User: The target is a bacterial HTH arsR-type domain-containing protein.

Target sequence: MTTDQLSATFAALADPTRRAILARLATGEASVNELAEPFPVSLQAVSKHLKVLERAGLISRSRTAQWRPCRLEAAPLGDVSAWVERYRRFWEGGFDRMEEHLAELQKGEHDA

Starting minibinder sequence: MTKEEKLAELERLAAEAMKRVDKYPENSPEYRAIFDALFEKVEEIMGIDPEELKKNVPDYEILYDIVMAEIENLRKEVAA

Co-folded model of the target and the binder:
Amino acid sequence: MTTDQLSATFAALADPTRRAILARLATGEASVNELAEPFPVSLQAVSKHLKVLERAGLISRSRTAQWRPCRLEAAPLGDVSAWVERYRRFWEGGFDRMEEHLAELQKGEHDA
Amino acid sequence: MTKEEKLAELERLAAEAMKRVDKYPENSPEYRAIFDALFEKVEEIMGIDPEELKKNVPDYEILYDIVMAEIENLRKEVAA
């Protein structure tokens, strides 16, 4: 995956409605009407969100079914996960530091 | 036409259009002609003016989604 594709994936995920759409599709395919029902936005706005998600490769849509149902395509999420993993050590190092401080406090109690 | 007759005709026309467009590349002349014919019939049957929608929504796929939403609204009215 190129840097441009990763950027497109992050841009597509940077919207709470689009993330909610993906969460709904994780439980099964749905038409645009079904996806729009729970949101306080117009069907046109949902359809535009679907175009952004489709261009990013995060969903696919049927070309043959009348209602054109959408399906989740999770592969780009794997690329996001891999990118985030590169930085995991920075927040795990904080836990090691905390354990060290707790051990020192426990040692001090023992000497009292 | 009754609401039931309108619904049946619209669903038939939409299904036919989707079958026909599958053969052609997106935005080909044939693709556009099939959708334009569908939208003309929807305007005749429902009174929805797709030219107003096209001013704000130039993408045929988005316009199709909007039209299908209006057909679904009619279906709910018939079922009620």

Reply: All structures here are computed, so every effect on binding is a prediction rather than a measurement.

User: In the first round, would the binder's M18→Q variant be expected to bind less well than the starting design?

Reply: Yes, it is predicted to bind less well. Both side chains lie against target Q66 and R68 from binder helix 1, so the contacts alone don't explain the drop. Methionine may suit the nonpolar stretches of those residues better than an amide does. The starting sequence remains the working design.

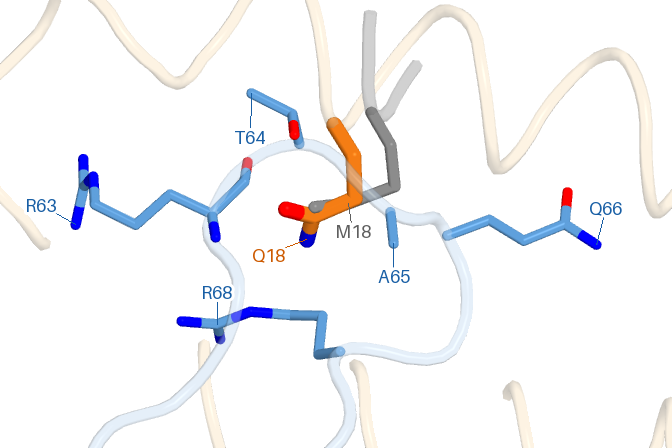
Binder M18→Q near target Q66 and R68, with the old side chain gray, the new one orange and target residues blue. Only one of the repeated predictions is pictured each time, with dashes for its possible hydrogen bonds; only those that persist from model to model count as bonds in the text.

User: Does A14→F compromise predicted binding relative to the working design?

Reply: Yes, severely, and it is dropped. Binder A14 in helix 1 only grazes target Q66, and with phenylalanine there the complex cannot be modelled reliably. The large ring may have no room to fit.

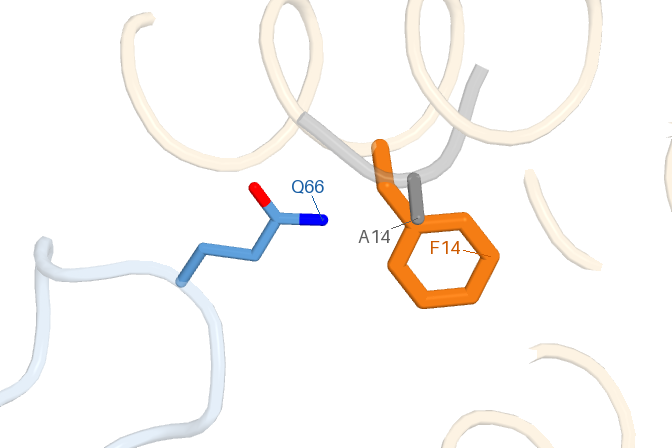
Binder A14→F beside target Q66.

User: Is I66→M with E72→D a gain-of-affinity combination?

Reply: Yes, predicted affinity improves, and both mutations join the working design. In binder helix 4, M66 rests on target Q44 as isoleucine does, while the shorter D72 keeps target W67 and adds N33. Elsewhere, binder E11 meets target W67, binder N56 gains a backbone hydrogen bond with target Q44, and binder K76 forms a salt bridge with target E37. This round cannot divide the credit between the mutations.

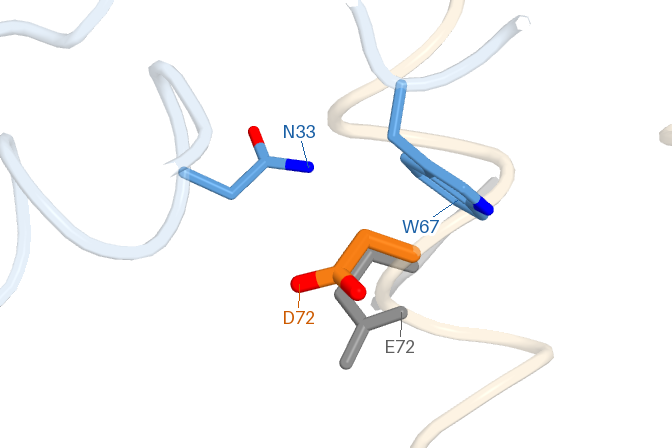
Binder E72→D with target N33 and W67.

User: Would the A15→S variant bind less well in the model?

Reply: No, it is predicted to bind about as well. Binder A15 in helix 1 brushes target T64 and Q66, and serine sits more fully against Q66. The added hydroxyl seems tolerated but brings no clear benefit, so alanine stays.

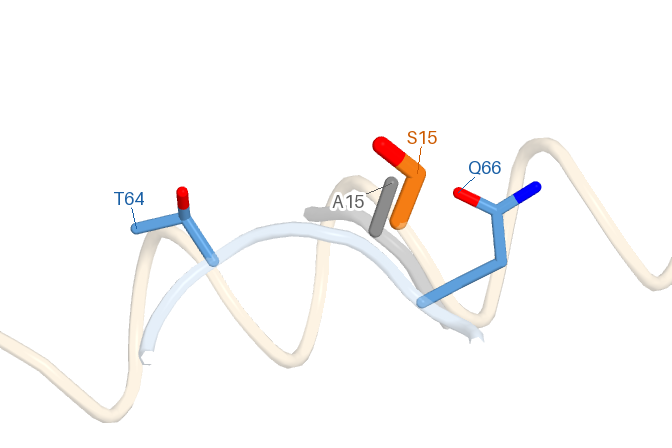
Binder A15→S near target T64 and Q66.

User: Does K19→H compromise modelled binding?

Reply: No, it roughly matches the working design, which keeps lysine. Binder K19 in helix 1 leans on target T64, whereas histidine hardly reaches it. The salt bridge from binder K76 to target E37 also disappears, suggesting that neither contact matters much.

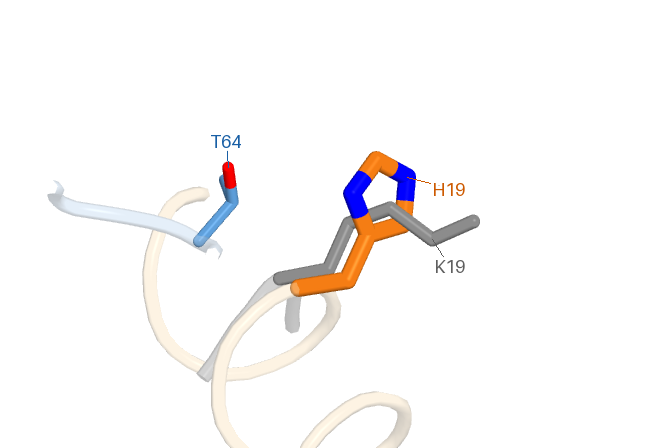
Binder K19→H next to target T64.

User: Does Y64→Q with D72→M bring a predicted gain in affinity?

Reply: No, computed affinity falls sharply, and neither is kept. Binder Y64 in helix 4 hydrogen-bonds to the backbone of target Q66 and lies against target R68. Glutamine loses that bond and only skims the arginine. Binder M72 still meets target N33 and W67.

Binder Y24 gains a backbone hydrogen bond with target R63, but binder E26 and I62 both lose target K51. Removing the tyrosine is a plausible cause, though removing the acid may also count.

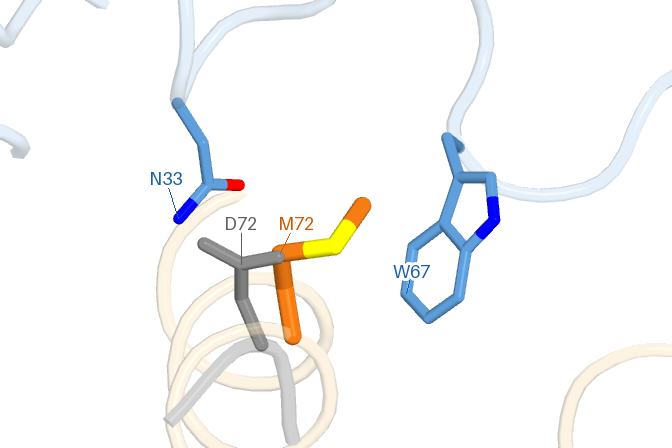
Binder D72→M with target N33 and W67.

User: Would the M68→R variant be expected to bind less well?

Reply: Yes, predicted binding is weaker, so methionine stays. Binder M68 in helix 4 nestles against target Q66 and W67, while arginine retains only W67. Binder E11 also loses target W67, and binder D72 loses target N33 and W67. A long, charged side chain may disturb the fit around the tryptophan.

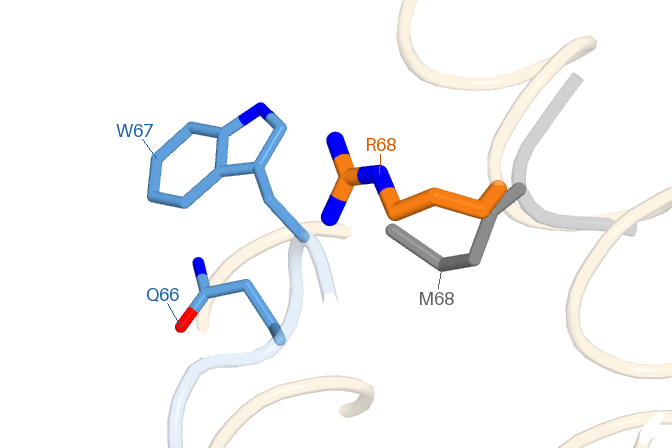
Binder M68→R beside target Q66 and W67.

User: Does M66→P with M68→Y compromise predicted binding?

Reply: Yes, greatly, and both are discarded. In the working design, binder M66 touches target Q44, and binder M68 touches target Q66 and W67. The variant has no dependable placement on the target. Proline lacks the backbone NH that a helix uses for hydrogen bonding and could distort helix 4, while tyrosine could crowd its neighbours.

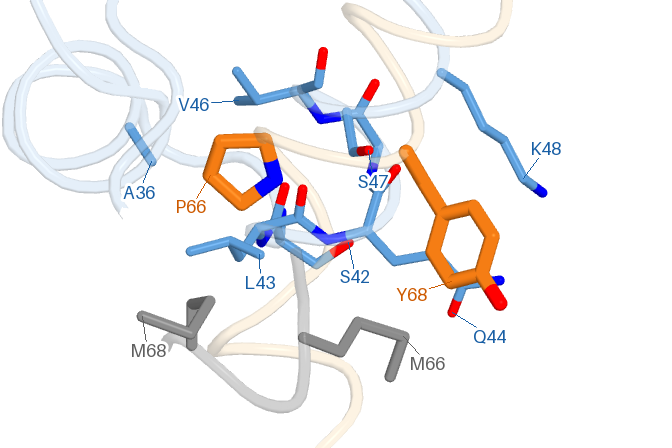
Binder M68→Y and M66→P, overlaid on the earlier design's pose, near target L43, Q44 and S47.

User: Is E61→D a gain-of-affinity mutation?

Reply: Yes, modelled affinity improves, and D61 is carried forward. Binder E61 in helix 4 forms salt bridges with target K51 and R68 but sits near the negative target E54. Aspartate keeps both bridges, rests against K51 and is no longer close to E54. Shortening the acid by one carbon probably eases repulsion while preserving attraction.

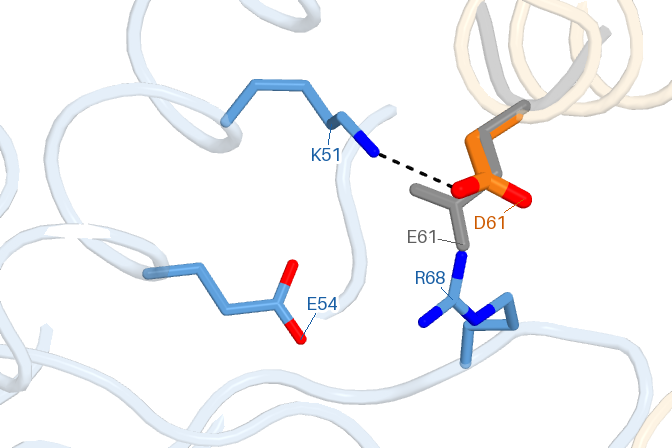
Binder E61→D among target K51, E54 and R68.

User: Would a variant with V57→T and P58→E bind less well in the model?

Reply: No, it is predicted to bind better, and both enter the working design. They lie in the binder loop before helix 4. Position 57 only brushes target Q44 before and after, and position 58 has no lasting target contact either way. The contacts don't explain the gain, though altered loop flexibility or charge might.

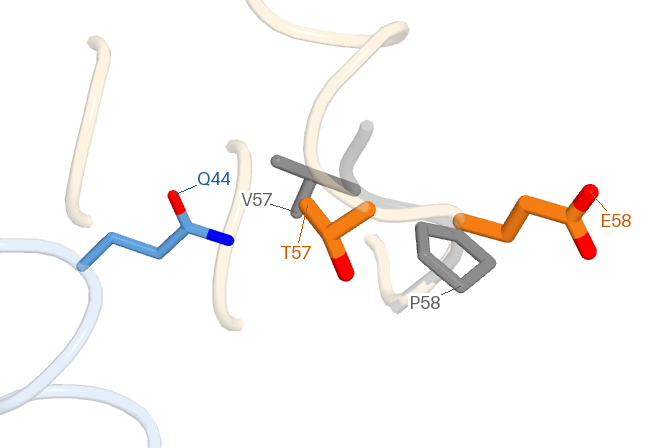
Binder V57→T and P58→E with target Q44.

User: Does M18→D with M68→A compromise computed binding?

Reply: Yes, it does, and both methionines stay. Binder M18 now lies against target R63, T64 and R68. Aspartate gives up T64 but forms salt bridges with both arginines. Binder A68 keeps target W67 and loses Q66.

Binder Y31 gains a hydrogen bond to target R63, but binder Y64 loses its bond to the target Q66 backbone, binder D72 leaves target N33, and binder R75 leaves target W67. The new polar contacts apparently fail to offset these losses, though neither mutation can be blamed alone.

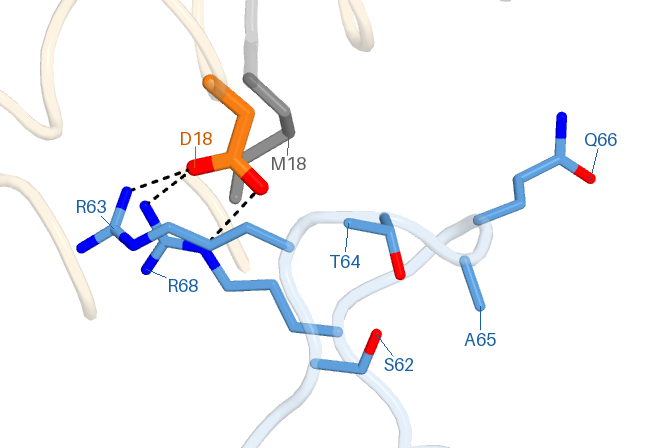
Binder M18→D near target R63, T64 and R68.

User: Is D22→S a gain-of-affinity mutation?

Reply: No, predicted affinity is essentially unchanged, and D22 remains. This binder helix 1 aspartate touches target R63 and forms a salt bridge with it. Serine keeps the contact without the charge pairing, so that bridge seems dispensable.

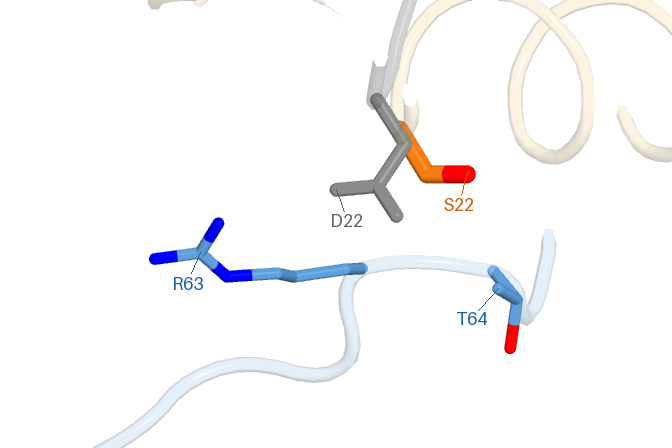
Binder D22→S beside target R63 and T64.

User: Would a variant with V67→I and M68→A be expected to bind less well?

Reply: Yes, modelled binding weakens, and the pair is set aside. Binder position 67 in helix 4 makes no consistent target contact with either side chain, while A68 again keeps target W67 and loses Q66. Binder M66 picks up target L43, and binder A69 picks up target N33, while binder D72 trades its packing against target N33 and W67 for a hydrogen bond to N33. Losing methionine's bulk is the likelier cause, although that mutation is not isolated.

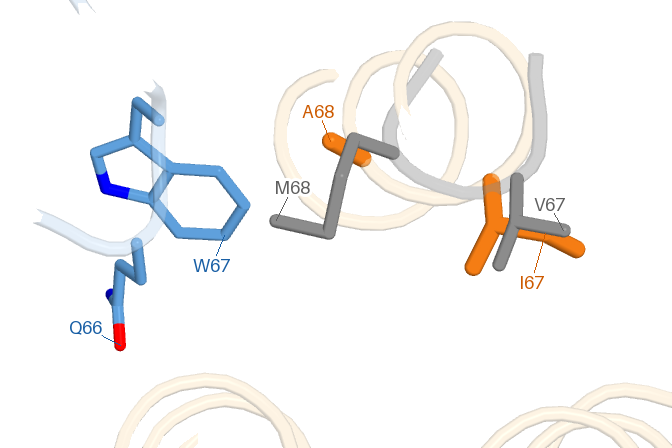
Binder M68→A and V67→I with target Q66 and W67.

User: Does R75→V compromise predicted binding?

Reply: Yes, by a wide margin, so arginine stays. Both side chains touch target W67 from binder helix 4. With valine, however, binder E11 and I71 lose target W67, and binder A15 loses target Q66. A new backbone hydrogen bond from binder V21 to target R63 and a hydrogen bond from binder D72 to target N33 apparently don't compensate. Short, branched valine suits helices less well and may shift the surrounding fit.

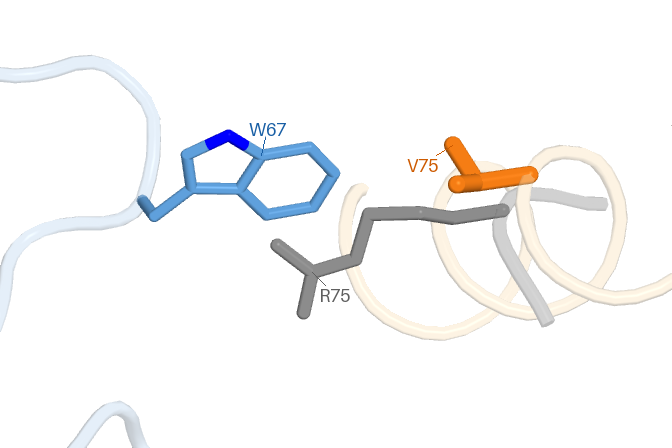
Binder R75→V next to target W67.

User: Is E11→H with I62→A a gain-of-affinity combination?

Reply: No, predicted affinity drops steeply, and neither is adopted. Binder E11 in helix 1 hydrogen-bonds to target Q66 and lies against Q66 and W67. Binder I62 in helix 4 fits against target S47, K48 and K51. The variant yields no trustworthy bound arrangement, so its contacts are unknown. Losing the hydrogen bond, the nonpolar bulk or both could be responsible.

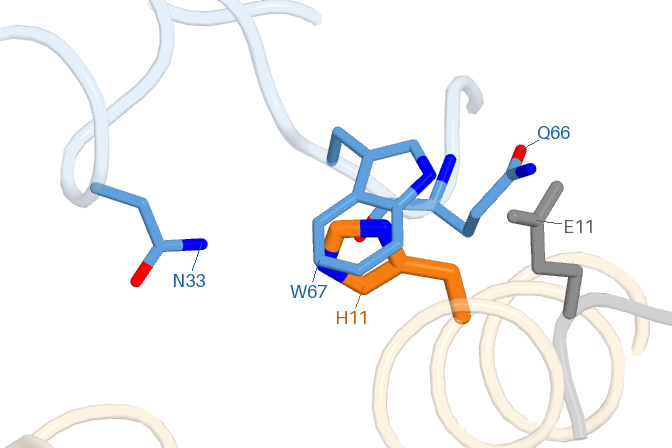
Binder E11→H, overlaid on the earlier design's pose, with target N33, Q66 and W67.

User: Would a variant with I62→H and R75→Y bind less well in the model?

Reply: Yes, it is predicted to bind far less well, and the working design stands. Rings replace binder I62, which meets target S47, K48 and K51, and binder R75, which meets target W67. The binder's position on the target becomes uncertain. Histidine may fit the lysines' carbon chains poorly, but tyrosine could also be at fault, since position 75 already appears sensitive.

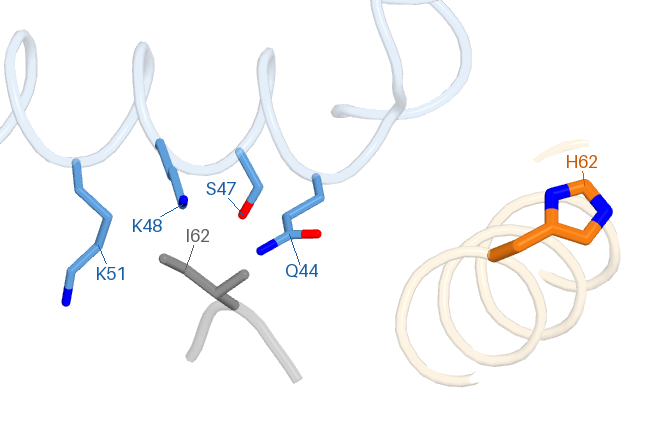
Binder I62→H, overlaid on the earlier design's pose, near target S47, K48 and K51.

User: Does M66→I compromise computed binding?

Reply: Yes, it does, so binder M66 is retained. Both residues rest on target Q44, leaving no obvious explanation in the contacts. Flexible methionine may adapt to that surface better than branched isoleucine. Because this reverses I66→M alone, it suggests that methionine contributes to the earlier paired gain.

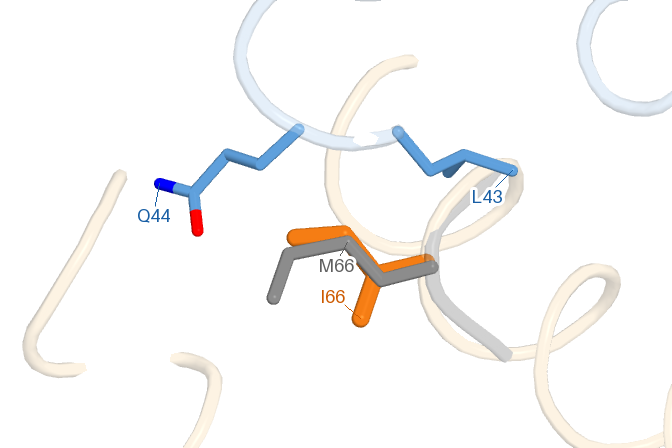
Binder M66→I beside target L43 and Q44.

User: Does D65→T with D72→E bring a predicted gain in affinity?

Reply: No, modelled affinity is much lower, and both are rejected. Binder D65 in helix 4 touches target V32 and S47, hydrogen-bonds to S47 and forms a salt bridge with target R61. Threonine retains only V32. Binder E72 keeps target N33 and W67 and adds a hydrogen bond to N33. The lost aspartate network at binder position 65 is the likelier cause, though the effects aren't separated.

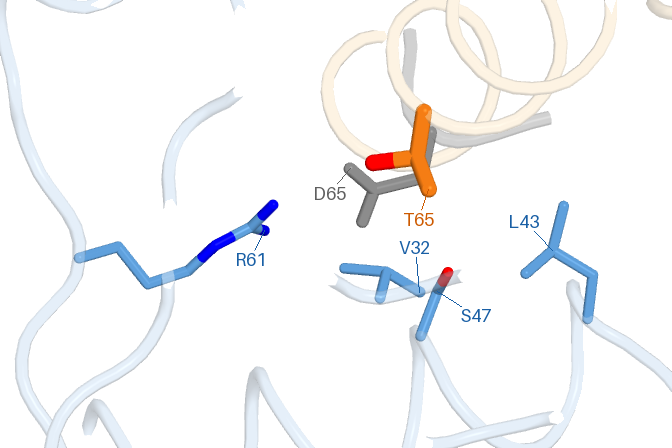
Binder D65→T among target V32, L43, S47 and R61.

User: Which design comes out best, and what does this target want from a binder?

Reply: The best carries V57→T, P58→E, E61→D, I66→M and E72→D. It is predicted to bind far better than the starting design, with a confidently modelled interface.

Final sequence: MTKEEKLAELERLAAEAMKRVDKYPENSPEYRAIFDALFEKVEEIMGIDPEELKKNTEDYDILYDMVMAEIDNLRKEVAA

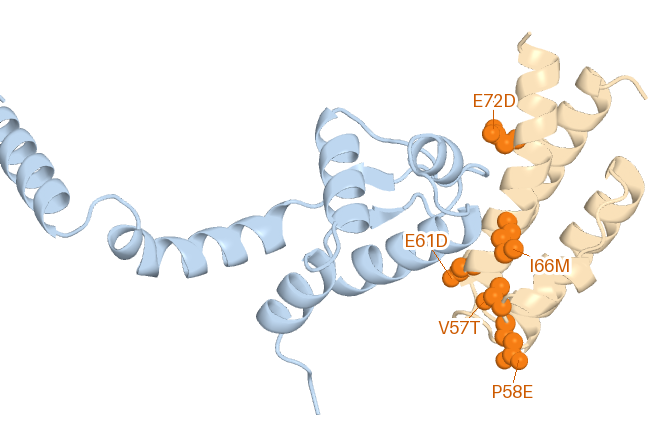
The final complex, with the target pale blue, the binder pale orange and side chains that differ from the start as orange spheres.

The predictions favor an interface carried mainly by binder helix 4, with short acids at precise spots: D61 by target K51 but clear of E54, and D65 engaging target S47 and R61. They also favor nonpolar bulk, with binder I62 against target S47, K48 and K51, binder M66 on target Q44, and binder M68 against target Q66 and W67. Binder Y64 offers both a ring and a hydrogen bond to the target backbone, while binder I71, D72 and the long R75 gather around target W67. Support for binder positions 11, 62, 64, 65 and 72 comes only from paired mutations.

In binder helix 1, the models favor E11 by target Q66 and W67, a small residue at 14 and methionine at 18, while 15, 19 and 22 tolerate the changes tried. In the binder loop, T57 and E58 are favored together. The predictions argue against bulk at binder position 14, polar replacements at 18, arginine at 68 and valine at 75, and probably against shrinking 62 or 68 or putting proline inside helix 4. They give no support to sacrificing close packing for extra salt bridges.